The target was the alphaproteobacterial UPF0262 protein RD1_1069: MSRISHITLDDSGLPPPTPEIEQERKVAMFDLLEDNTFVLPPREGRPVPEGPYHVSLAIRDKRLVFDVNTETAEKAAEFHLSLGPFRQVVKDYFQICESYFDAVKKLPPSQIETIDMARRGIHNEGSRVLQERLEGKADIDIDTARRLFTLICVLHFGG

The starting design was a 64-residue minibinder: SDSRYKYLIRLELFLILRESKNVEEMVEGFKKLEKKAEKNPKLKKYFKLFAKRFIRFIEFLAKQ

Predicted starting complex, target first:
């Protein structure tokens, strides 16, 4: 199966998340595990171990690290991605989320919709950045990218 | 418009998750929303659309 069956965030050394960040983390993990696509292409003519996969995400030395293993703990892949391409969109995401949470307390639902549309637009942008950075390393659909992008945001700034 | 009712249900479910202290309060909030949604056919439509996922999410949290 070409999917993630288990996801772990290695947040050791990070401060505890706020309740809002912990909620975002739980929703993203649930949605990811409910339905996702995660395909490892063959490398240099070598087959890769088949899924489903256990994936661990960490930030080490300013890089995003994907540690990918099979359900029998066989190493399937390890990716190290630069955080530079994510910097602005992650910042924009947290700024719009803060605005959204404030608006939810003050405004009628019909007036919140515009802010939520902007939030979803930034989220889609971050998801596309992740898909692009994983090109040639792992094939993921947009919904999988959305959930992983949320987890990256939580890992990078939740601590 | 019809999309407004969809958004309202999603917002109410979000608030239940954010404001509940435990699974029991989430279930209570979910039941209250169901009763409110029964009063309006469009709200009921969108409540039913999201209900299964919300219940599965509650079950996921209970396993944590």

The site had two helical patches. Binder helix 1 lay mainly against target residues Y100 to R120, where hydrophobic F101 and V104 sat alongside acidic E113 and D116. Binder helix 3 covered the target's K26 to E34, around F30. All structures and binding outcomes here were computed predictions, not measurements.

The first mutant, Y7F/F14W, was predicted to stabilize the complex and became the best design so far. Without its hydroxyl, residue 7 still lay against target E113 and D116 and added I112, while the larger ring at 14 kept target F101 and traded Y100 for V104. Either substitution could have improved the hydrophobic fit.

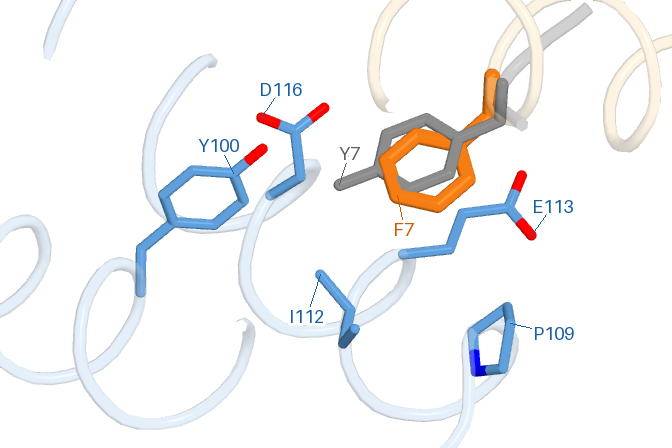
Y7F near target I112, E113 and D116, with the old side chain gray, the new one orange and target residues blue. Here and below, any dashes link polar atoms that lie close in one sampled model; only those that persist from model to model count as bonds in the text.

R56L/F57K, on helix 3, gave a predicted loss. Leucine kept touching target F30 but gave up the salt bridge to E34, and lysine paired with target D31 while leaving K26. The new ion pair apparently could not make up for the old one and an aromatic ring.

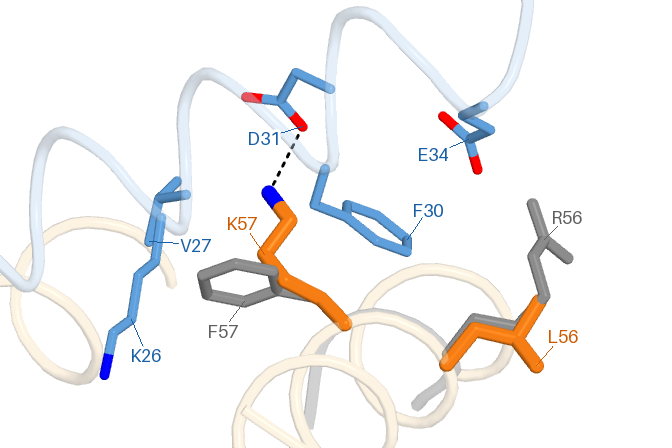
R56L and F57K beside target K26, V27, F30, D31 and E34.

R4D/R53F was predicted to diminish binding sharply, and the binder could no longer be placed reliably. The arginines had formed salt bridges with target E113 and D31, respectively. Both were removed, and aspartate at 4 would probably repel E113 as well.

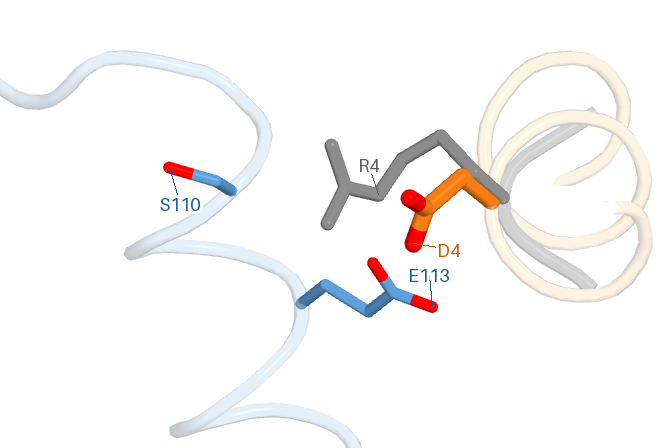
R4D superimposed on the earlier pose, near target S110 and E113.

F7L/R56L was expected to be a far weaker binder, with no dependable binding mode. Leucine may have covered target I112, E113 and D116 less well than the flat ring of F7, and at 56 it again offered no charge for target E34.

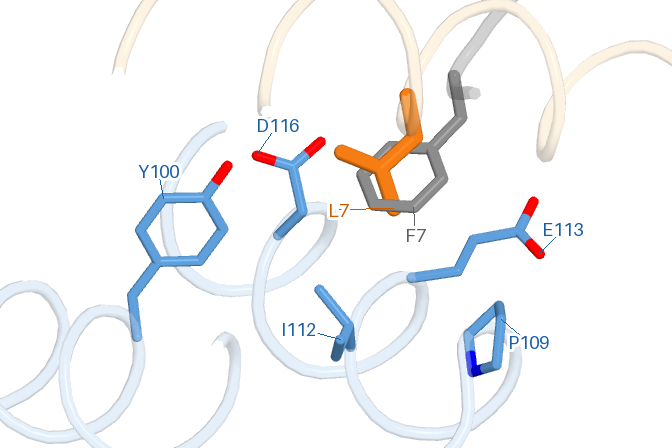
F7L beside target I112, E113 and D116.

With L8I/R10F came a large predicted loss. Isoleucine stayed against target P109, as leucine had. Phenylalanine at 10 forfeited the salt bridge to target D116 and only grazed Y100 and R119, seemingly a poor exchange even though it removed a positive charge near target R120.

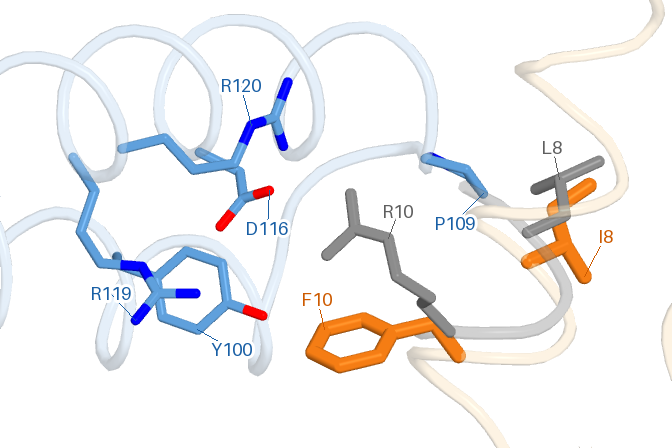
L8I and R10F with target Y100, P109, D116, R119 and R120.

F7R/R53Q was predicted to destabilize the complex severely, leaving its geometry uncertain. Arginine might seem suited to target E113 and D116, but it replaced the ring resting on I112, while neutral glutamine could not keep the salt bridge to target D31.

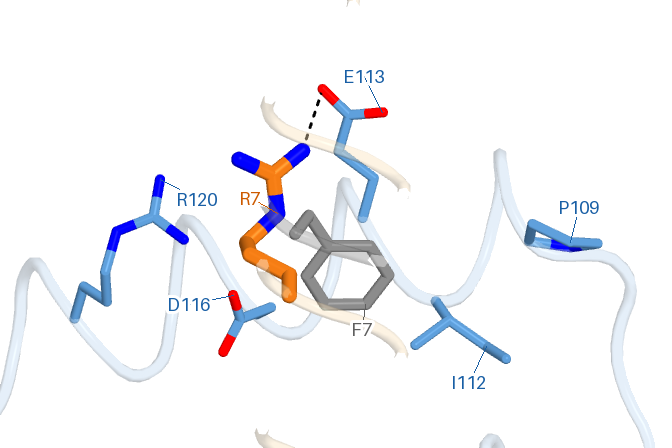
F7R among target I112, E113, D116 and R120.

L8I alone left predicted binding essentially unchanged and was not kept. The branched isomer only brushed target P109, so close packing there appeared dispensable. This pointed to R10F as the main cause of the loss when the two were combined.

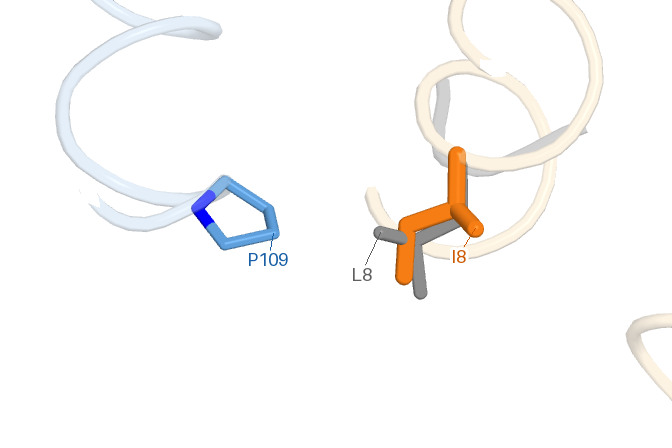
L8I next to target P109.

L17V/R18F was predicted to boost binding and was carried forward in the best design so far. Valine settled against target Q23, which leucine had hardly reached, and the backbone hydrogen bond to Q23 passed from residue 18 to 17. Phenylalanine at 18 lost the salt bridge to target E20 but stayed against that residue and reached F101. Added nonpolar packing plausibly outweighed the ion pair, though neither substitution was tested alone.

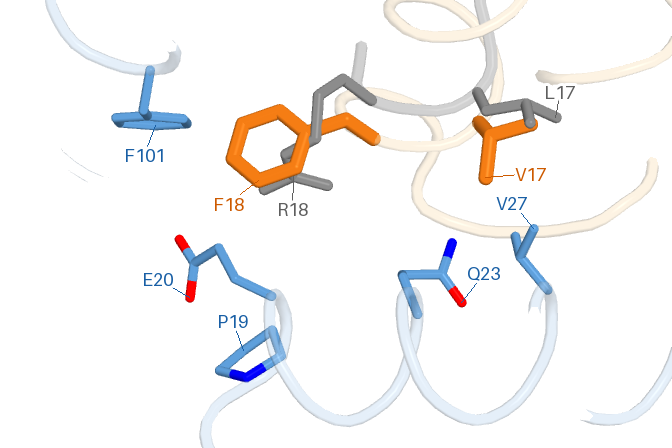
L17V and R18F with target E20, Q23 and F101.

R56A/F57E brought a large predicted loss, and no trustworthy placement emerged. Alanine removed the side chain that had lain along target F30 and paired with E34. Glutamate replaced the ring on target V27 and F30, probably putting a negative charge close to D31.

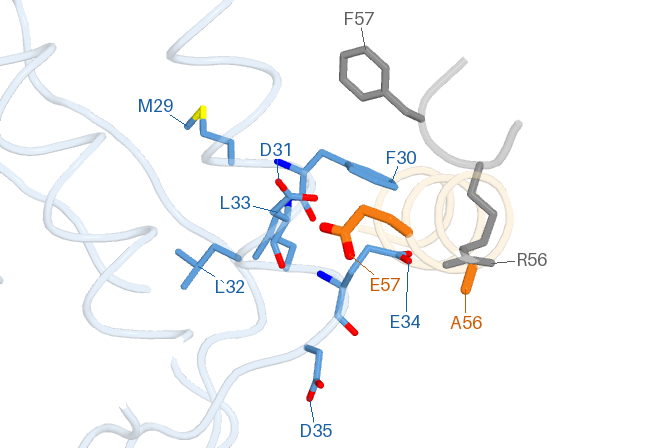
R56A and F57E overlaid on the earlier pose, near target F30, D31 and E34.

L11V/F57N was expected to be a much weaker binder, and its position on the target was unresolved. Binder L11 had contacted target V104 and I112, and F57 had covered V27 and F30. A shorter side chain at one position and a polar one at the other likely thinned the hydrophobic packing on both patches.

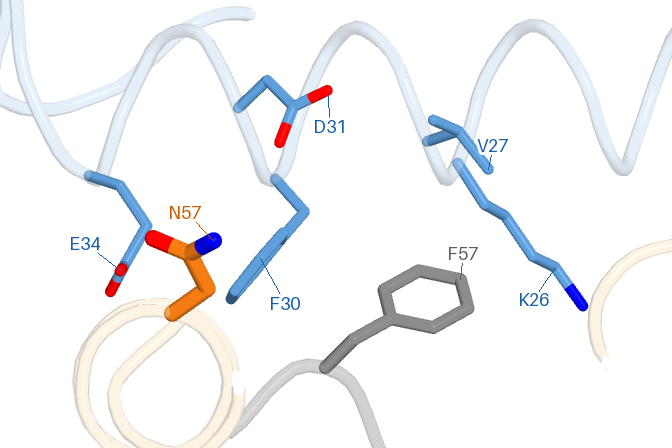
F57N mapped onto the earlier pose, beside target V27 and F30.

F18L/F60Y was predicted to destabilize the complex greatly. Leucine kept target E20 but lost F101, whereas tyrosine remained on target F30. The binder shifted, parting its W14 from target V104 and breaking the hydrogen bond between its V17 and target Q23. The missing ring, the added hydroxyl or both could have been responsible.

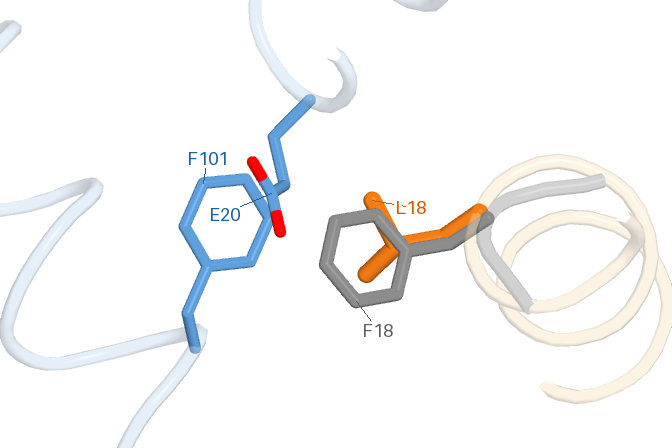
F18L with target E20 and F101.

The single substitution F60I was predicted to diminish binding drastically, with no reliable docking. Phenylalanine had rested on target F30. Since isoleucine is also hydrophobic, the result suggested that this position needed the reach and flat face of an aromatic ring.

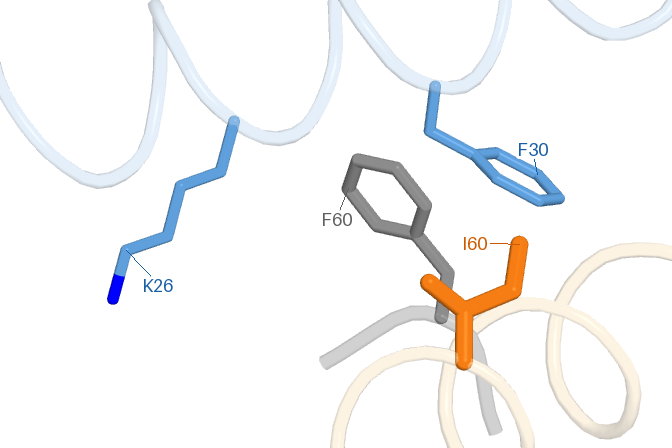
F60I superimposed on the earlier pose, near target K26 and F30.

For L8V/F60N, the predicted loss was again large and the arrangement uncertain. Valine shortened the side chain facing target P109, and asparagine put a small amide in place of the ring on target F30. Given F60I, losing the ring was the likelier cause, although L8V may have contributed.

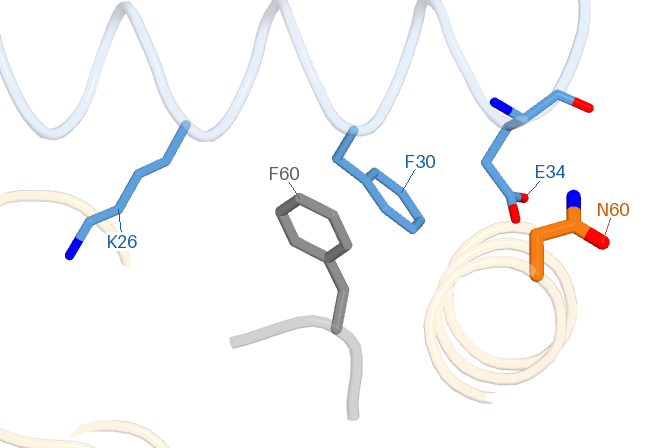
F60N overlaid on the earlier pose, with target K26, F30 and E34.

R4Y/F60Y was expected to be a far weaker binder. Tyrosine at 4 lost the salt bridge to target E113 and merely skimmed that residue, P109 and S110. Y60 still met target F30, but the binder moved and its R53 came off that ring. Both mutants carrying F60Y had shifted, which cast suspicion on the hydroxyl without isolating its effect.

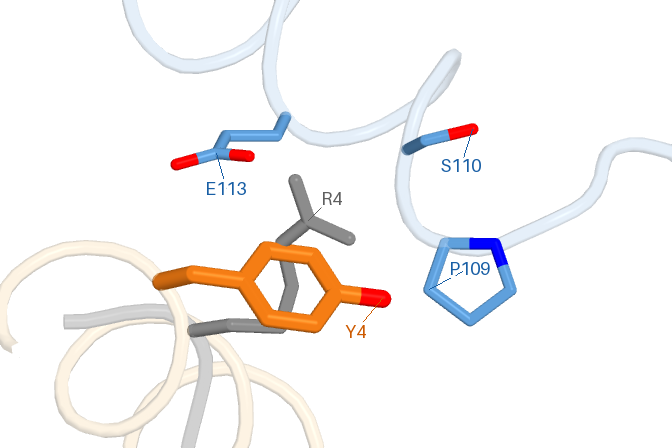
R4Y near target P109, S110 and E113.

D2E made no appreciable difference to predicted binding and was set aside. Neither acid, at the start of helix 1, had any lasting contact with the target, so the extra methylene presumably had nothing to act on.

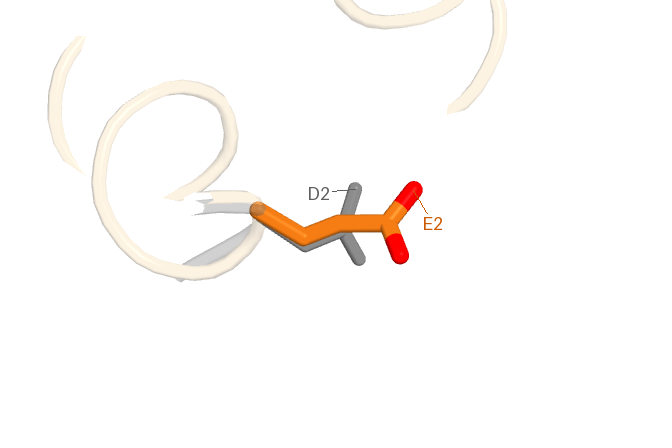
D2E, with no target residue close enough to be drawn.

R53H/R56Y was predicted to destabilize the complex heavily, and no well-defined binding mode remained. Both arginines had lain against target F30 while pairing with D31 and E34, respectively. Histidine and tyrosine could in principle pack on a ring, but probably lacked the positive charge this acidic edge favored.

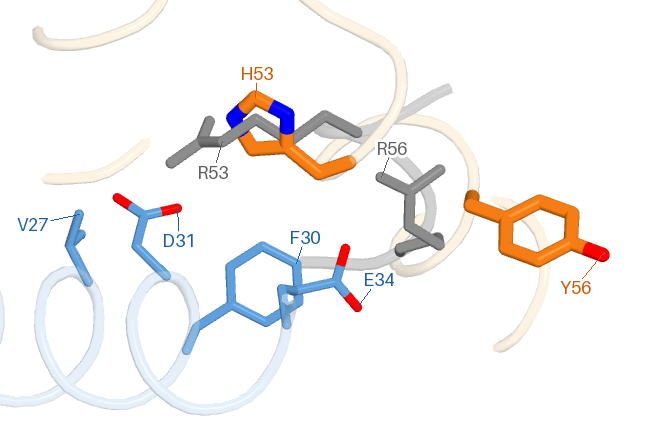
R53H and R56Y placed on the earlier pose, near target F30, D31 and E34.

E19F produced a predicted gain and was kept. The glutamate, on helix 1, had made no persistent contact, whereas phenylalanine reached target F101, V104 and K105. Although binder F18 moved off target E20, the new ring appeared to extend the hydrophobic interface without sacrificing a side chain already engaged in it.

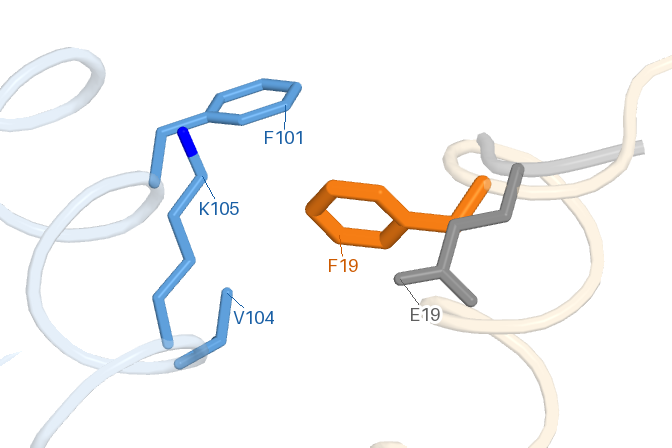
E19F beside target F101, V104 and K105.

The best design overall carried Y7F/F14W/L17V/R18F/E19F and was expected to be a far stronger binder than the start, with a confidently modelled interface: SDSRYKFLIRLELWLIVFFSKNVEEMVEGFKKLEKKAEKNPKLKKYFKLFAKRFIRFIEFLAKQ

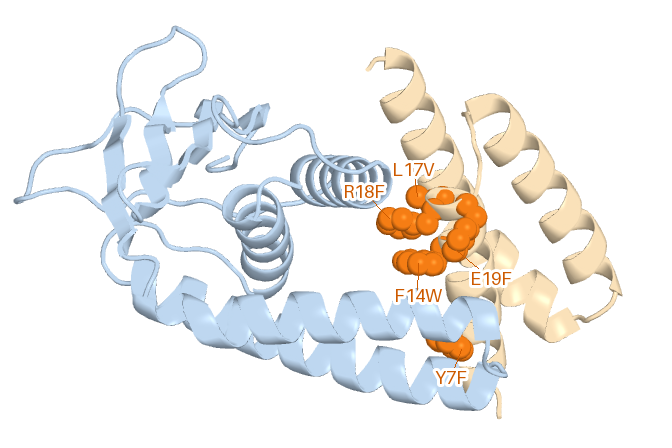
The final complex, with the target pale blue, the binder pale orange and side chains that differ from the start as orange spheres.

On helix 1, the predictions favored a broad hydrophobic face rich in aromatics: W14, F18 and F19 around target F101 and V104, supported by L15, with F7 and L11 on target I112 and V17 against Q23. Of the retained substitutions, only E19F was shown to help on its own. On helix 3, they favored phenylalanines at 57 and 60 over target F30, with the clearest evidence at 60.

Around these patches they favored arginines at binder positions 4, 10, 53 and 56, paired respectively with target E113, D116, D31 and E34, although that evidence came from double mutants. Position 18 could give up its salt bridge, and positions 2 and 8 tolerated conservative substitutions. The predictions argued against removing those flanking positive charges, placing acids near the target's carboxylates, or exchanging the interface phenylalanines for aliphatic or polar side chains.